# Reshaping a nanobody interface on a cupin protein

The target is a cupin type-2 domain-containing protein, and the sequence shown may be just one domain of it. The site combines a helical stretch rich in charged residues with neighbouring strands and loops that offer hydrophobic side chains.

Target sequence: MPAIAFETYRSYDDDRFVAEEAFGSDRAKVVCGYFEPGQFIPVHAPDSDVVVSVRSGTGVVREGETTHRVGPGDVVAVAAGTARGVRADDDGRLEALLVTAPPPSDGDHRAVRTGLERGEFDPDAADDRTEEA

The binder is a 118-residue nanobody (VHH) that starts as: EVKLVESGGGLVQPGGSLRLSCAASGFSISTYTMGWYRQTPGKQRDLVADINSDGTPYYGDSVKGRFTISRDNTKNTVYLQMNSLKPEDTAVYYCAAAESGSPYYKYWGQGTQVTVSS

This is the structural model for those sequences.
């Protein structure tokens, strides 16, 4: 379906953010992201551009070493290879559209899955080598 | 009912080998990335290895060259061959499943204990 409403895809999970794919091609993936308070996409650095467009709520979007505070109507673009992450504030839900180009690889998803299992928004902060054994 | 059931854990001496199995029921693993995680008490789960739906494996640095992940879609089962085991490999090993293209795991097993001790 080429036209969607965020409300149609809206889904939340108590344990982690929800990503609903609205569109996918060889060149781009479009995802509707739904975050309960404090939920996040862990910081990772895929070889894809990402655009985060906040629909509702407040939070932060990480771009490299910069943390952008975001709210409704804000857009953050992060170039391929630059670290990025998204986190809802603790006091409300966050909803955002995420566009990645090209679509992330399975390895990019592995970094997200691993960060979620650790409960760490930025698992490698301030470290130029692996410290986790 | 969906289940992932790990088996094959146990006590083994350093340098020994074990083969873990993860049998899935209630869904087909053919379109899933299957993974093995391990956890010691008081710590978070760490990725040991995963294997995507096309059979491409990935290994954590601490196990690369010693462990081999494989899948058998006809038996709906994923395996972890663990060779040259070390005391630091001691942990509960969990099987996990994520839909292809998904950034998170949908299913987890209850785990099997691996203990490497002289």
């Amino acid at each position: 379906m080429p036209a969607i409403a965020f409300e149609t895809y809206r889904s939340y999970d108590d344990d982690r953010f929800v990503a609903e794919e609205a569109f996918g091609s060889d060149r781009a993936k479009v995802v509707c992201g739904y975050f309960e308070p404090g939920q996040f996409i862990p910081v990772h650095a895929p070889d894809s551009d990402v655009v985060v467009s906040v629909r509702s709520g407040t939070g932060v979007v990480r771009e490299g070493e910069t943390t952008h505070r975001v709210g409704p109507g804000d857009v953050v673009a992060v170039a391929a290879g630059t670290a990025r992450g998204v986190r809802a504030d603790d006091d409300g839900r966050l909803e955002a559209l995420l566009v990645t180009a090209p679509p992330p690889s399975d390895g990019d998803h592995r970094a997200v899955r691993t960060g979620l299992e650790r409960g760490e928004f930025d698992p490698d902060a301030a470290d130029d080598r692996t410290e986790e054994a | 009912e969906v289940k992932l059931v790990e088996s094959g854990g146990g006590l083994v001496q350093p340098g020994g080998s074990l083969r873990l199995s993860c049998a899935a029921s209630g869904f087909s693993i053919s379109t899933y990335t299957m993974g093995w995680y391990r956890q010691t008490p008081g710590k978070q789960r760490d990725l040991v290895a995963d294997i995507n739906s096309d059979g491409t494996p990935y290994y954590g640095d601490s196990v690369k060259g010693r462990f081999t992940i494989s899948r058998d879609n006809t038996k709906n089962t994923v395996y972890l061959q663990m060779n040259s085991l070390k005391p630091e490999d001691t942990a509960v090993y969990y099987c996990a499943a994520a839909e292809s293209g998904s950034p998170y795991y949908k299913y987890w097993g209850q785990g099997t204990q691996v203990t490497v001790s002289s």

Residues are numbered sequentially along each chain, not by an antibody scheme. Every structure described here, and every gain, loss or lack of change in binding, is a computational estimate rather than a measurement.

At the start, the binder's third variable loop, CDR3, reaches from target Phe17 to Arg113. CDR1 and CDR2 face target Asp106, while the framework lies along target Arg110, Glu117 and Arg118. Each round makes a pair of replacements in the current lead, which is initially the starting design.

## The loops around target Asp106 and Arg113

What does Asn52→Ser/Ser102→Pro do, given that binder Asn52 only grazes target Asp106 and Ser102 has a backbone hydrogen bond to target Arg113?

The pair is predicted to impair binding, so the starting design stays. Ser52 is just as marginal a contact, and Pro102 merely brushes target Ala19 and His109, with the bond to Arg113 gone. Proline restricts the backbone and has no amide hydrogen, which may suit this part of CDR3 poorly.

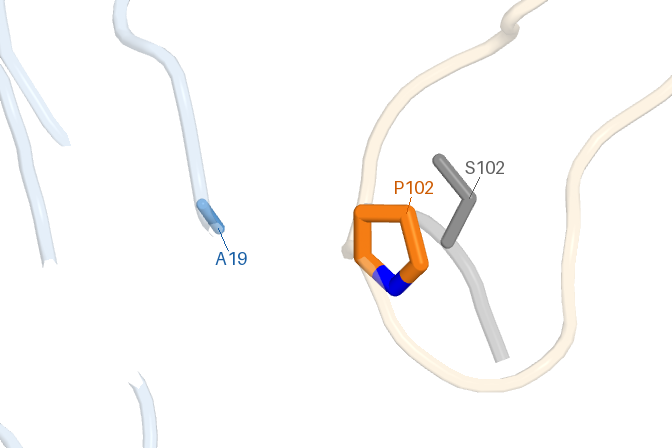
Ser102→Pro beside target Ala19, with the old side chain gray, the new one orange and target residues blue. Here and below, any dashes link polar atoms that lie close in one sampled model; some don't hold up in repeat predictions, and the text doesn't count them.

Binder Thr33 hydrogen-bonds to target Asp106, the residue that Asn52 grazes. How does that aspartate receive the rings of Thr33→Phe/Asn52→His?

This variant is expected to be a much weaker binder and is dropped. Phe33 rests against target Asp106 and Arg113, and both His52 and the binder's Gly101 backbone hydrogen-bond to Asp106. However, the threonine's bond is lost, and binder Pro103 leaves target Val112. Fitting the rings may displace CDR3, though the contacts alone do not explain so large a decline.

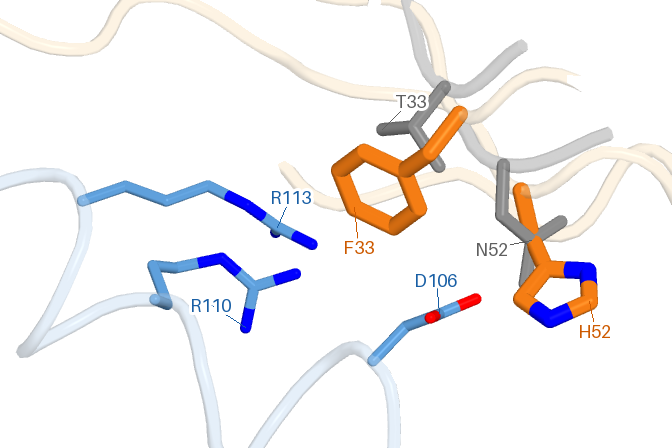
Thr33→Phe/Asn52→His with target Asp106, Arg110 and Arg113.

## CDR3 and the surface near target Phe17

Binder Tyr58 lies against target Arg110, while Pro103 touches target Phe17 and Val112 and shares a backbone hydrogen bond with Arg113. What follows from Tyr58→Ser/Pro103→Ser?

The design is predicted to bind far worse, and neither replacement is kept. Ser58 hardly reaches Arg110. Ser103 retains Val112 and hydrogen-bonds to target His109, but gives up Phe17 and the backbone bond. A new polar contact probably cannot repay the packing that the rings supplied.

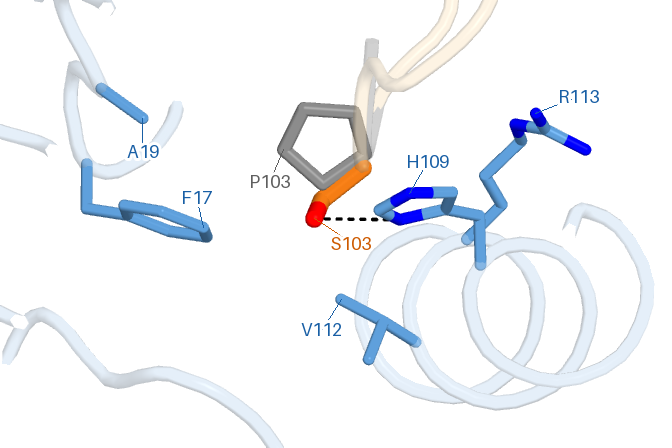
Pro103→Ser among target Phe17, Ala19, His109, Val112 and Arg113.

Binder Tyr104 covers target Arg16, Phe17 and Val18 and hydrogen-bonds to the Ala19 backbone, while Ser102 bonds to target Arg113. How does the loop respond to Ser102→Gly/Tyr104→Gly?

These replacements are expected to reduce affinity sharply and are discarded. The binder cannot be placed reliably, so its new contacts are unknown. Plausibly, the glycines both remove an aromatic anchor and make the loop harder to hold in shape.

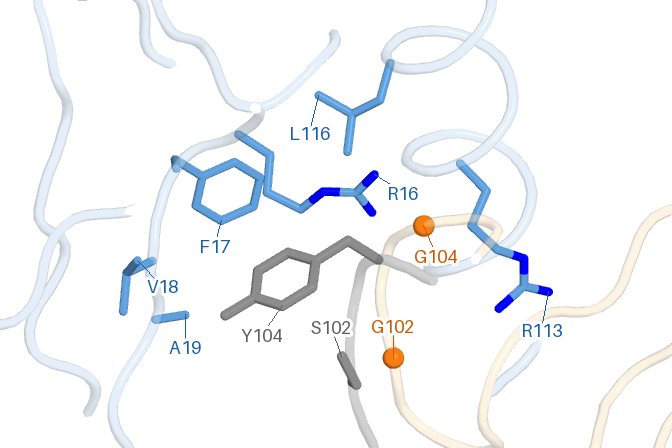
Ser102→Gly/Tyr104→Gly with target Arg16, Phe17, Val18, Ala19, Arg113 and Leu116.

Target Arg113 meets both the backbone of binder Ser102 and the neighbouring Tyr105. What comes of Ser102→Arg/Tyr105→Phe?

The result is predicted to bind worse, leaving the current lead unchanged. Yet both contacts with Arg113 survive, and Arg102 adds a salt bridge to target Glu20 and a hydrogen bond to the Ala19 backbone. The contacts do not account for the loss, which shows that an added salt bridge is no guarantee of a gain.

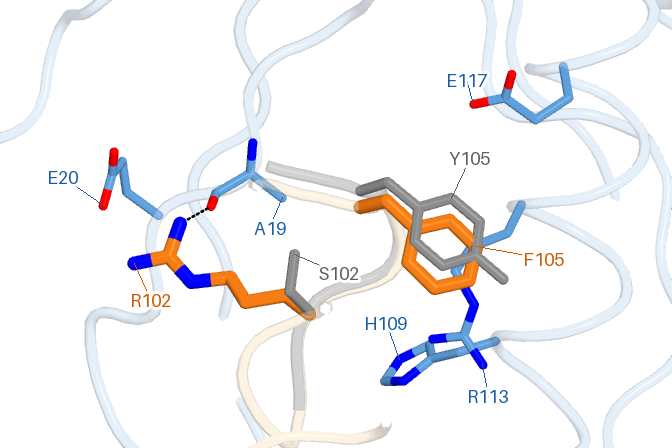
Ser102→Arg/Tyr105→Phe near target Ala19, Glu20, His109, Arg113 and Glu117.

Binder Gly101 makes a backbone hydrogen bond to target Lys29, and Pro103 contacts target Phe17, Val112 and Arg113. What happens with Gly101→Lys/Pro103→Tyr?

This pair is predicted to improve binding, and the variant becomes the current lead. Lys101 lies against target Ser105 and Asp106, with backbone hydrogen bonds to Asp106 and His109. Tyr103 spreads across target Phe17, Ala19, Val31, Ile41, His109 and Val112. Its ring probably fills a largely hydrophobic hollow that proline only partly occupies, although either replacement could contribute to the gain.

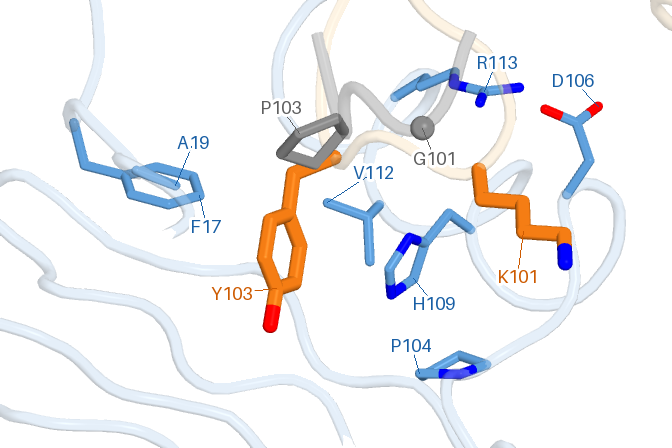
Gly101→Lys/Pro103→Tyr with target Phe17, Ala19, Pro104, Asp106, His109, Val112 and Arg113.

## Along the target helix

In this lead, binder Ser102 has backbone hydrogen bonds to target His109 and Arg113, and binder Tyr105 still leans on Arg113. Where does Ser102→Arg/Tyr105→Pro take the design?

It is expected to be a far weaker binder and is set aside. No dependable arrangement of the complex emerges. Proline removes the aromatic ring beside Arg113 and may distort CDR3, but the arginine, also present in an earlier losing pair, may share the blame.

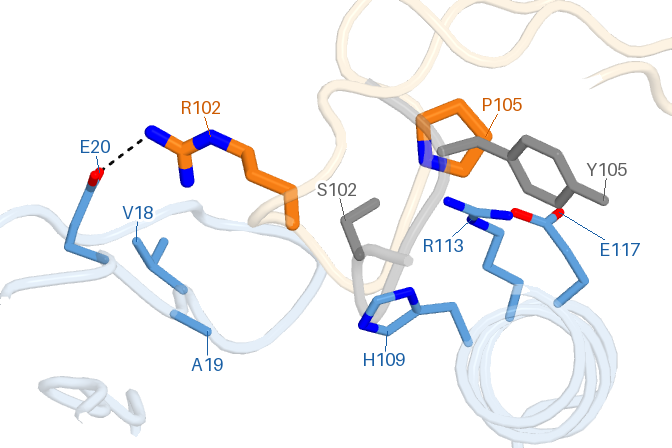
Ser102→Arg/Tyr105→Pro with target Val18, Ala19, Glu20, His109, Arg113 and Glu117.

What about Thr33→Tyr/Tyr105→Gln, where the binder's threonine touches and hydrogen-bonds to target Asp106 and its tyrosine rests on target Arg113?

The combination is predicted to impair binding severely, so the current lead holds. The modelled placement is too uncertain to read contacts from. Tyrosine at 33 may be too bulky, as phenylalanine may have been, and glutamine offers Arg113 less flat surface than a ring does.

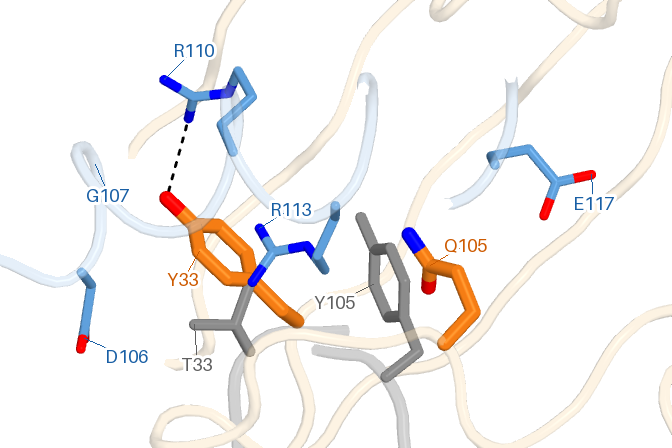
Thr33→Tyr/Tyr105→Gln near target Asp106, Gly107, Arg110, Arg113 and Glu117.

With binder Thr33 bonded to target Asp106 and Tyr103 seated in the hollow by target Phe17, how does Thr33→Lys/Tyr103→Phe fare?

It is expected to reduce affinity greatly and is not carried forward. Once more there is no trustworthy structure to inspect. Lysine might pair with Asp106, but it would also bring positive charge near target Arg110 and Arg113. The tyrosine's hydroxyl may matter too, and this round cannot separate the effects.

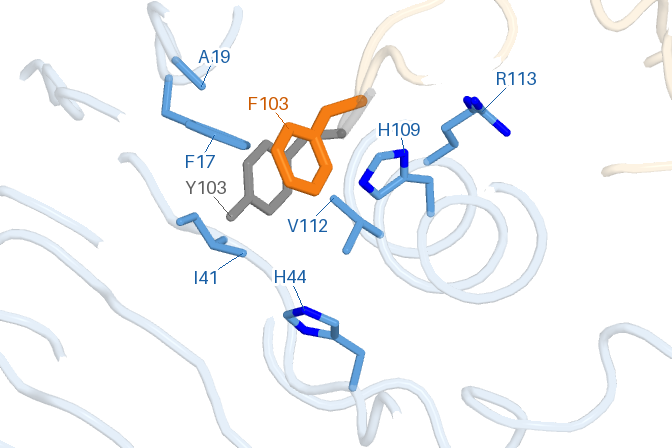
Tyr103→Phe among target Phe17, Ala19, Ile41, His44, His109, Val112 and Arg113.

Consider again binder Thr33, on target Asp106, and binder Tyr105, on target Arg113. What does Thr33→Leu/Tyr105→Trp bring?

This design is expected to be a stronger binder and takes over as the current lead. Leu33 sits against Asp106 without a hydrogen bond, and Trp105 lies on Arg113. Elsewhere the binder loses Asp46's salt bridge to target Arg118, Lys101's packing against Asp106 and Ser102's bond to Arg113. Better fit may outweigh those losses, since tryptophan gives arginine a broader aromatic face and leucine adds surface without a rigid ring or a charge.

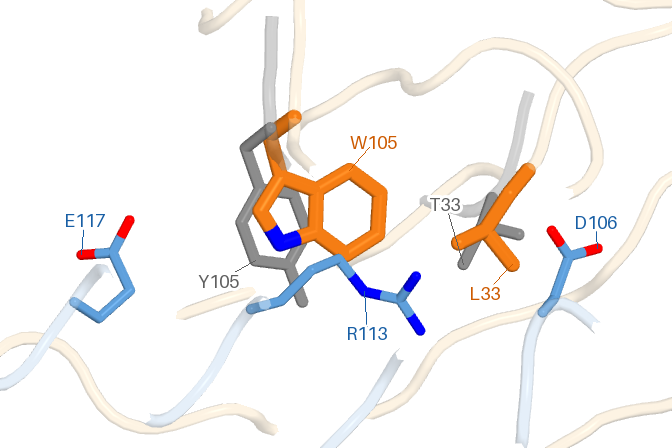
Thr33→Leu/Tyr105→Trp with target Asp106, Arg113 and Glu117.

## CDR contacts from target Asp106 to the strands

Binder Asn52 now rests against target Asp106, while the binder's own Lys106 has no steady partner on the target. What is the effect of Asn52→Ser/Lys106→Leu?

The pair is expected to enhance affinity, and both replacements join the current lead. Ser52 hydrogen-bonds to Asp106, and Leu106 just brushes target Arg16. Binder Leu33 now reaches target Arg113 and the salt bridge to target Arg118 returns, though Tyr104 loses some packing against target Ala19. The short serine may place its hydroxyl well for the carboxylate. In the first round it makes no such bond and belongs to a losing pair, so its value may depend on its surroundings.

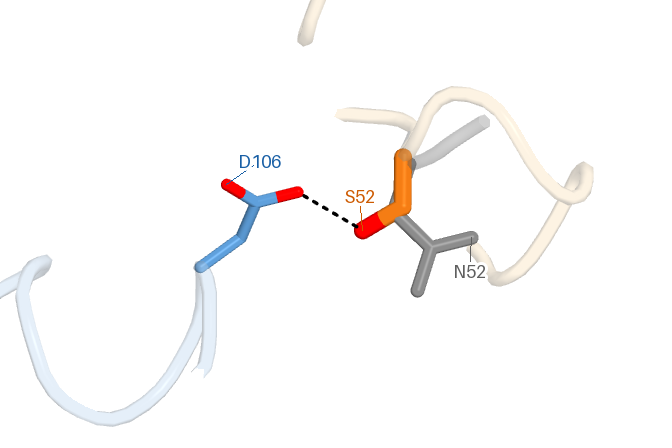
Asn52→Ser beside target Asp106.

Binder Tyr103 fills the hollow between target Phe17 and Val112, and Trp105 covers target Arg113. What if Tyr103→Pro/Trp105→Tyr restores the starting residues?

The reversion is predicted to bind worse and is rejected. Pro103 keeps only target Phe17 and His109, and binder Ser102 trades its bond to His109 for one to Arg113. Tyr105 both touches and hydrogen-bonds to Arg113, and binder Arg45 and Asp50 gain salt bridges to target Glu117 and Arg113, respectively. These polar gains apparently fail to replace the packing of the larger rings.

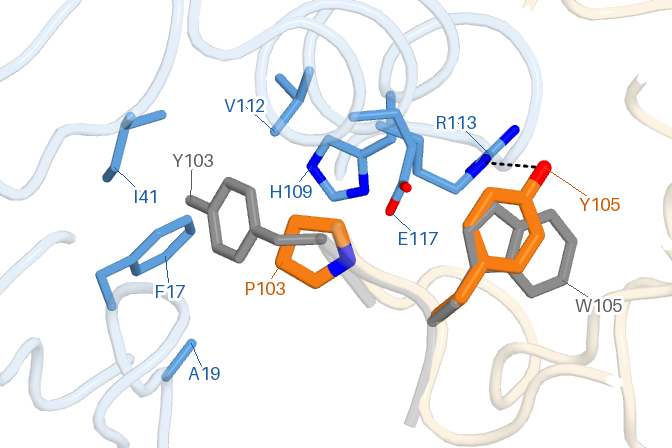
Tyr103→Pro/Trp105→Tyr with target Phe17, Ala19, Ile41, His109, Val112, Arg113 and Glu117.

Binder Ser52 hydrogen-bonds to target Asp106, and Lys101 has backbone bonds to target Lys29, Asp106 and His109. How does this polar patch take Ser52→Ile/Lys101→Leu?

The replacements are predicted to impair binding greatly, and neither stays. Leu101 preserves the backbone bonds and touches target Ser105, but Ile52 meets Asp106 with no hydrogen bond. Binder Ser102 regains its bond to target Arg113, while Tyr104 loses target Val18. Covering a carboxylate with a nonpolar group is probably costly, as may be removing the lysine's charge nearby.

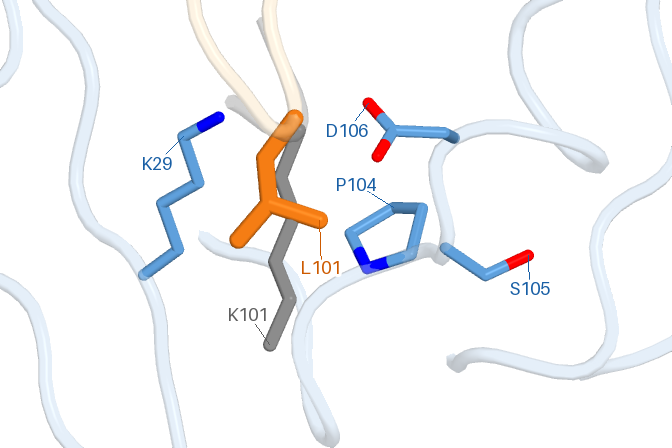
Lys101→Leu near target Lys29, Pro104, Ser105 and Asp106.

What should we expect from Leu33→Thr/Ser102→Arg, when binder Leu33 spans target Asp106 and Arg113 and Ser102 has a backbone bond to target His109?

This variant is predicted to bind much worse, so the current lead remains. Thr33 recovers its hydrogen bond to Asp106 but misses Arg113, and the Arg102 backbone bonds to Arg113 instead of His109. Along CDR3, Lys101 loses its bond to target Asp106, Tyr103 leaves target Val31 and Tyr104 leaves target Phe17. That pattern suggests a shift of the whole loop.

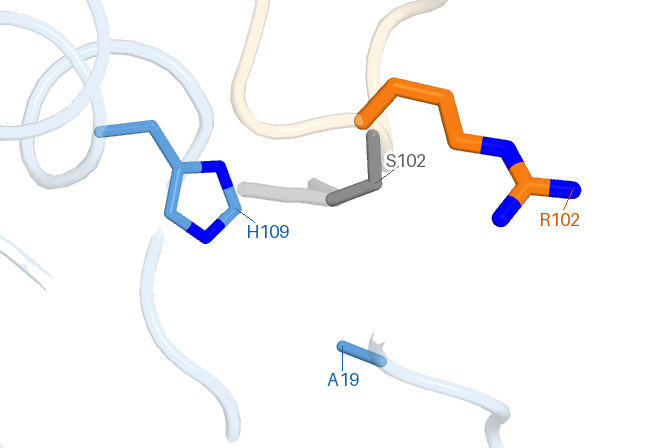
Ser102→Arg beside target Ala19 and His109.

Target Asp106 accepts a hydrogen bond from binder Ser52 and is only grazed by binder Glu99. What do the positive charges of Ser52→Lys/Glu99→Arg do here?

They are expected to reduce affinity and are not adopted. Lys52 lies against Asp106 without the serine's hydrogen bond, Arg99 remains peripheral, and neither forms a salt bridge with it. Opposite charge seems to be of little use without suitable geometry.

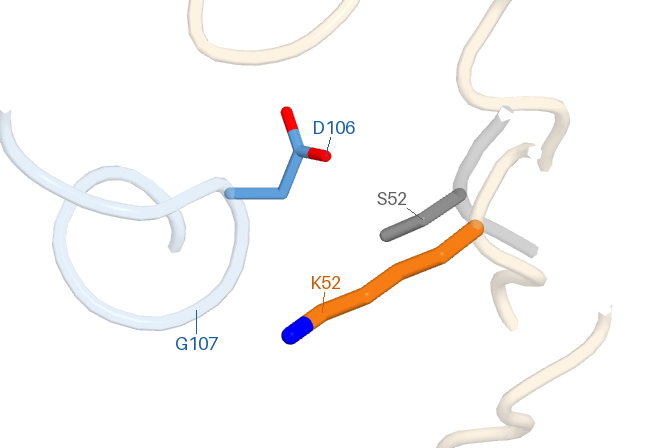
Ser52→Lys with target Asp106 and Gly107.

## The whole interface

The best design overall carries Thr33→Leu/Asn52→Ser/Gly101→Lys/Pro103→Tyr/Tyr105→Trp/Lys106→Leu. It is predicted to bind far better than the starting nanobody, and its interface is modelled with confidence.

Its sequence is: EVKLVESGGGLVQPGGSLRLSCAASGFSISTYLMGWYRQTPGKQRDLVADISSDGTPYYGDSVKGRFTISRDNTKNTVYLQMNSLKPEDTAVYYCAAAESKSYYWLYWGQGTQVTVSS

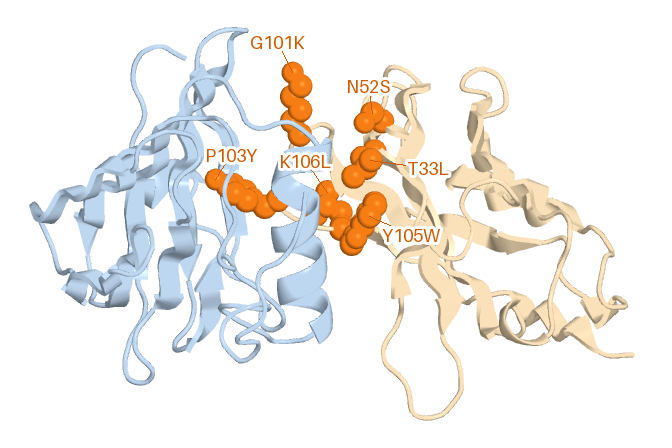
The final complex, with the target pale blue, the binder pale orange and the side chains that differ from the start as orange spheres.

What, then, does this target want from a binder? Because the replacements come in pairs, each preference is an inference. The predictions favor an aromatic CDR3, with Tyr103 in the hydrophobic hollow, Tyr104 over target Arg16, Phe17, Val18 and Leu116, and Trp105 against target Arg113. Just before these, they favor Lys101 and Ser102, whose backbones tie the loop to the target helix.

Beside target Asp106, the favored binder residues are a medium-sized aliphatic one at 33 and a small hydrogen-bond donor at 52. Unchanged binder residues complete the interface: Leu47, Asp50 and Tyr58 meet target Arg110, Trp108 meets target Glu117, and Gln44 and Asp46 meet target Arg118.

The predictions disfavor designs with an aromatic ring or lysine at binder position 33, a bulky residue at 52, proline, glycine or arginine at 102, or the interface rings stripped away. Overall, they favor close packing and a well-seated CDR3 over extra charges and salt bridges.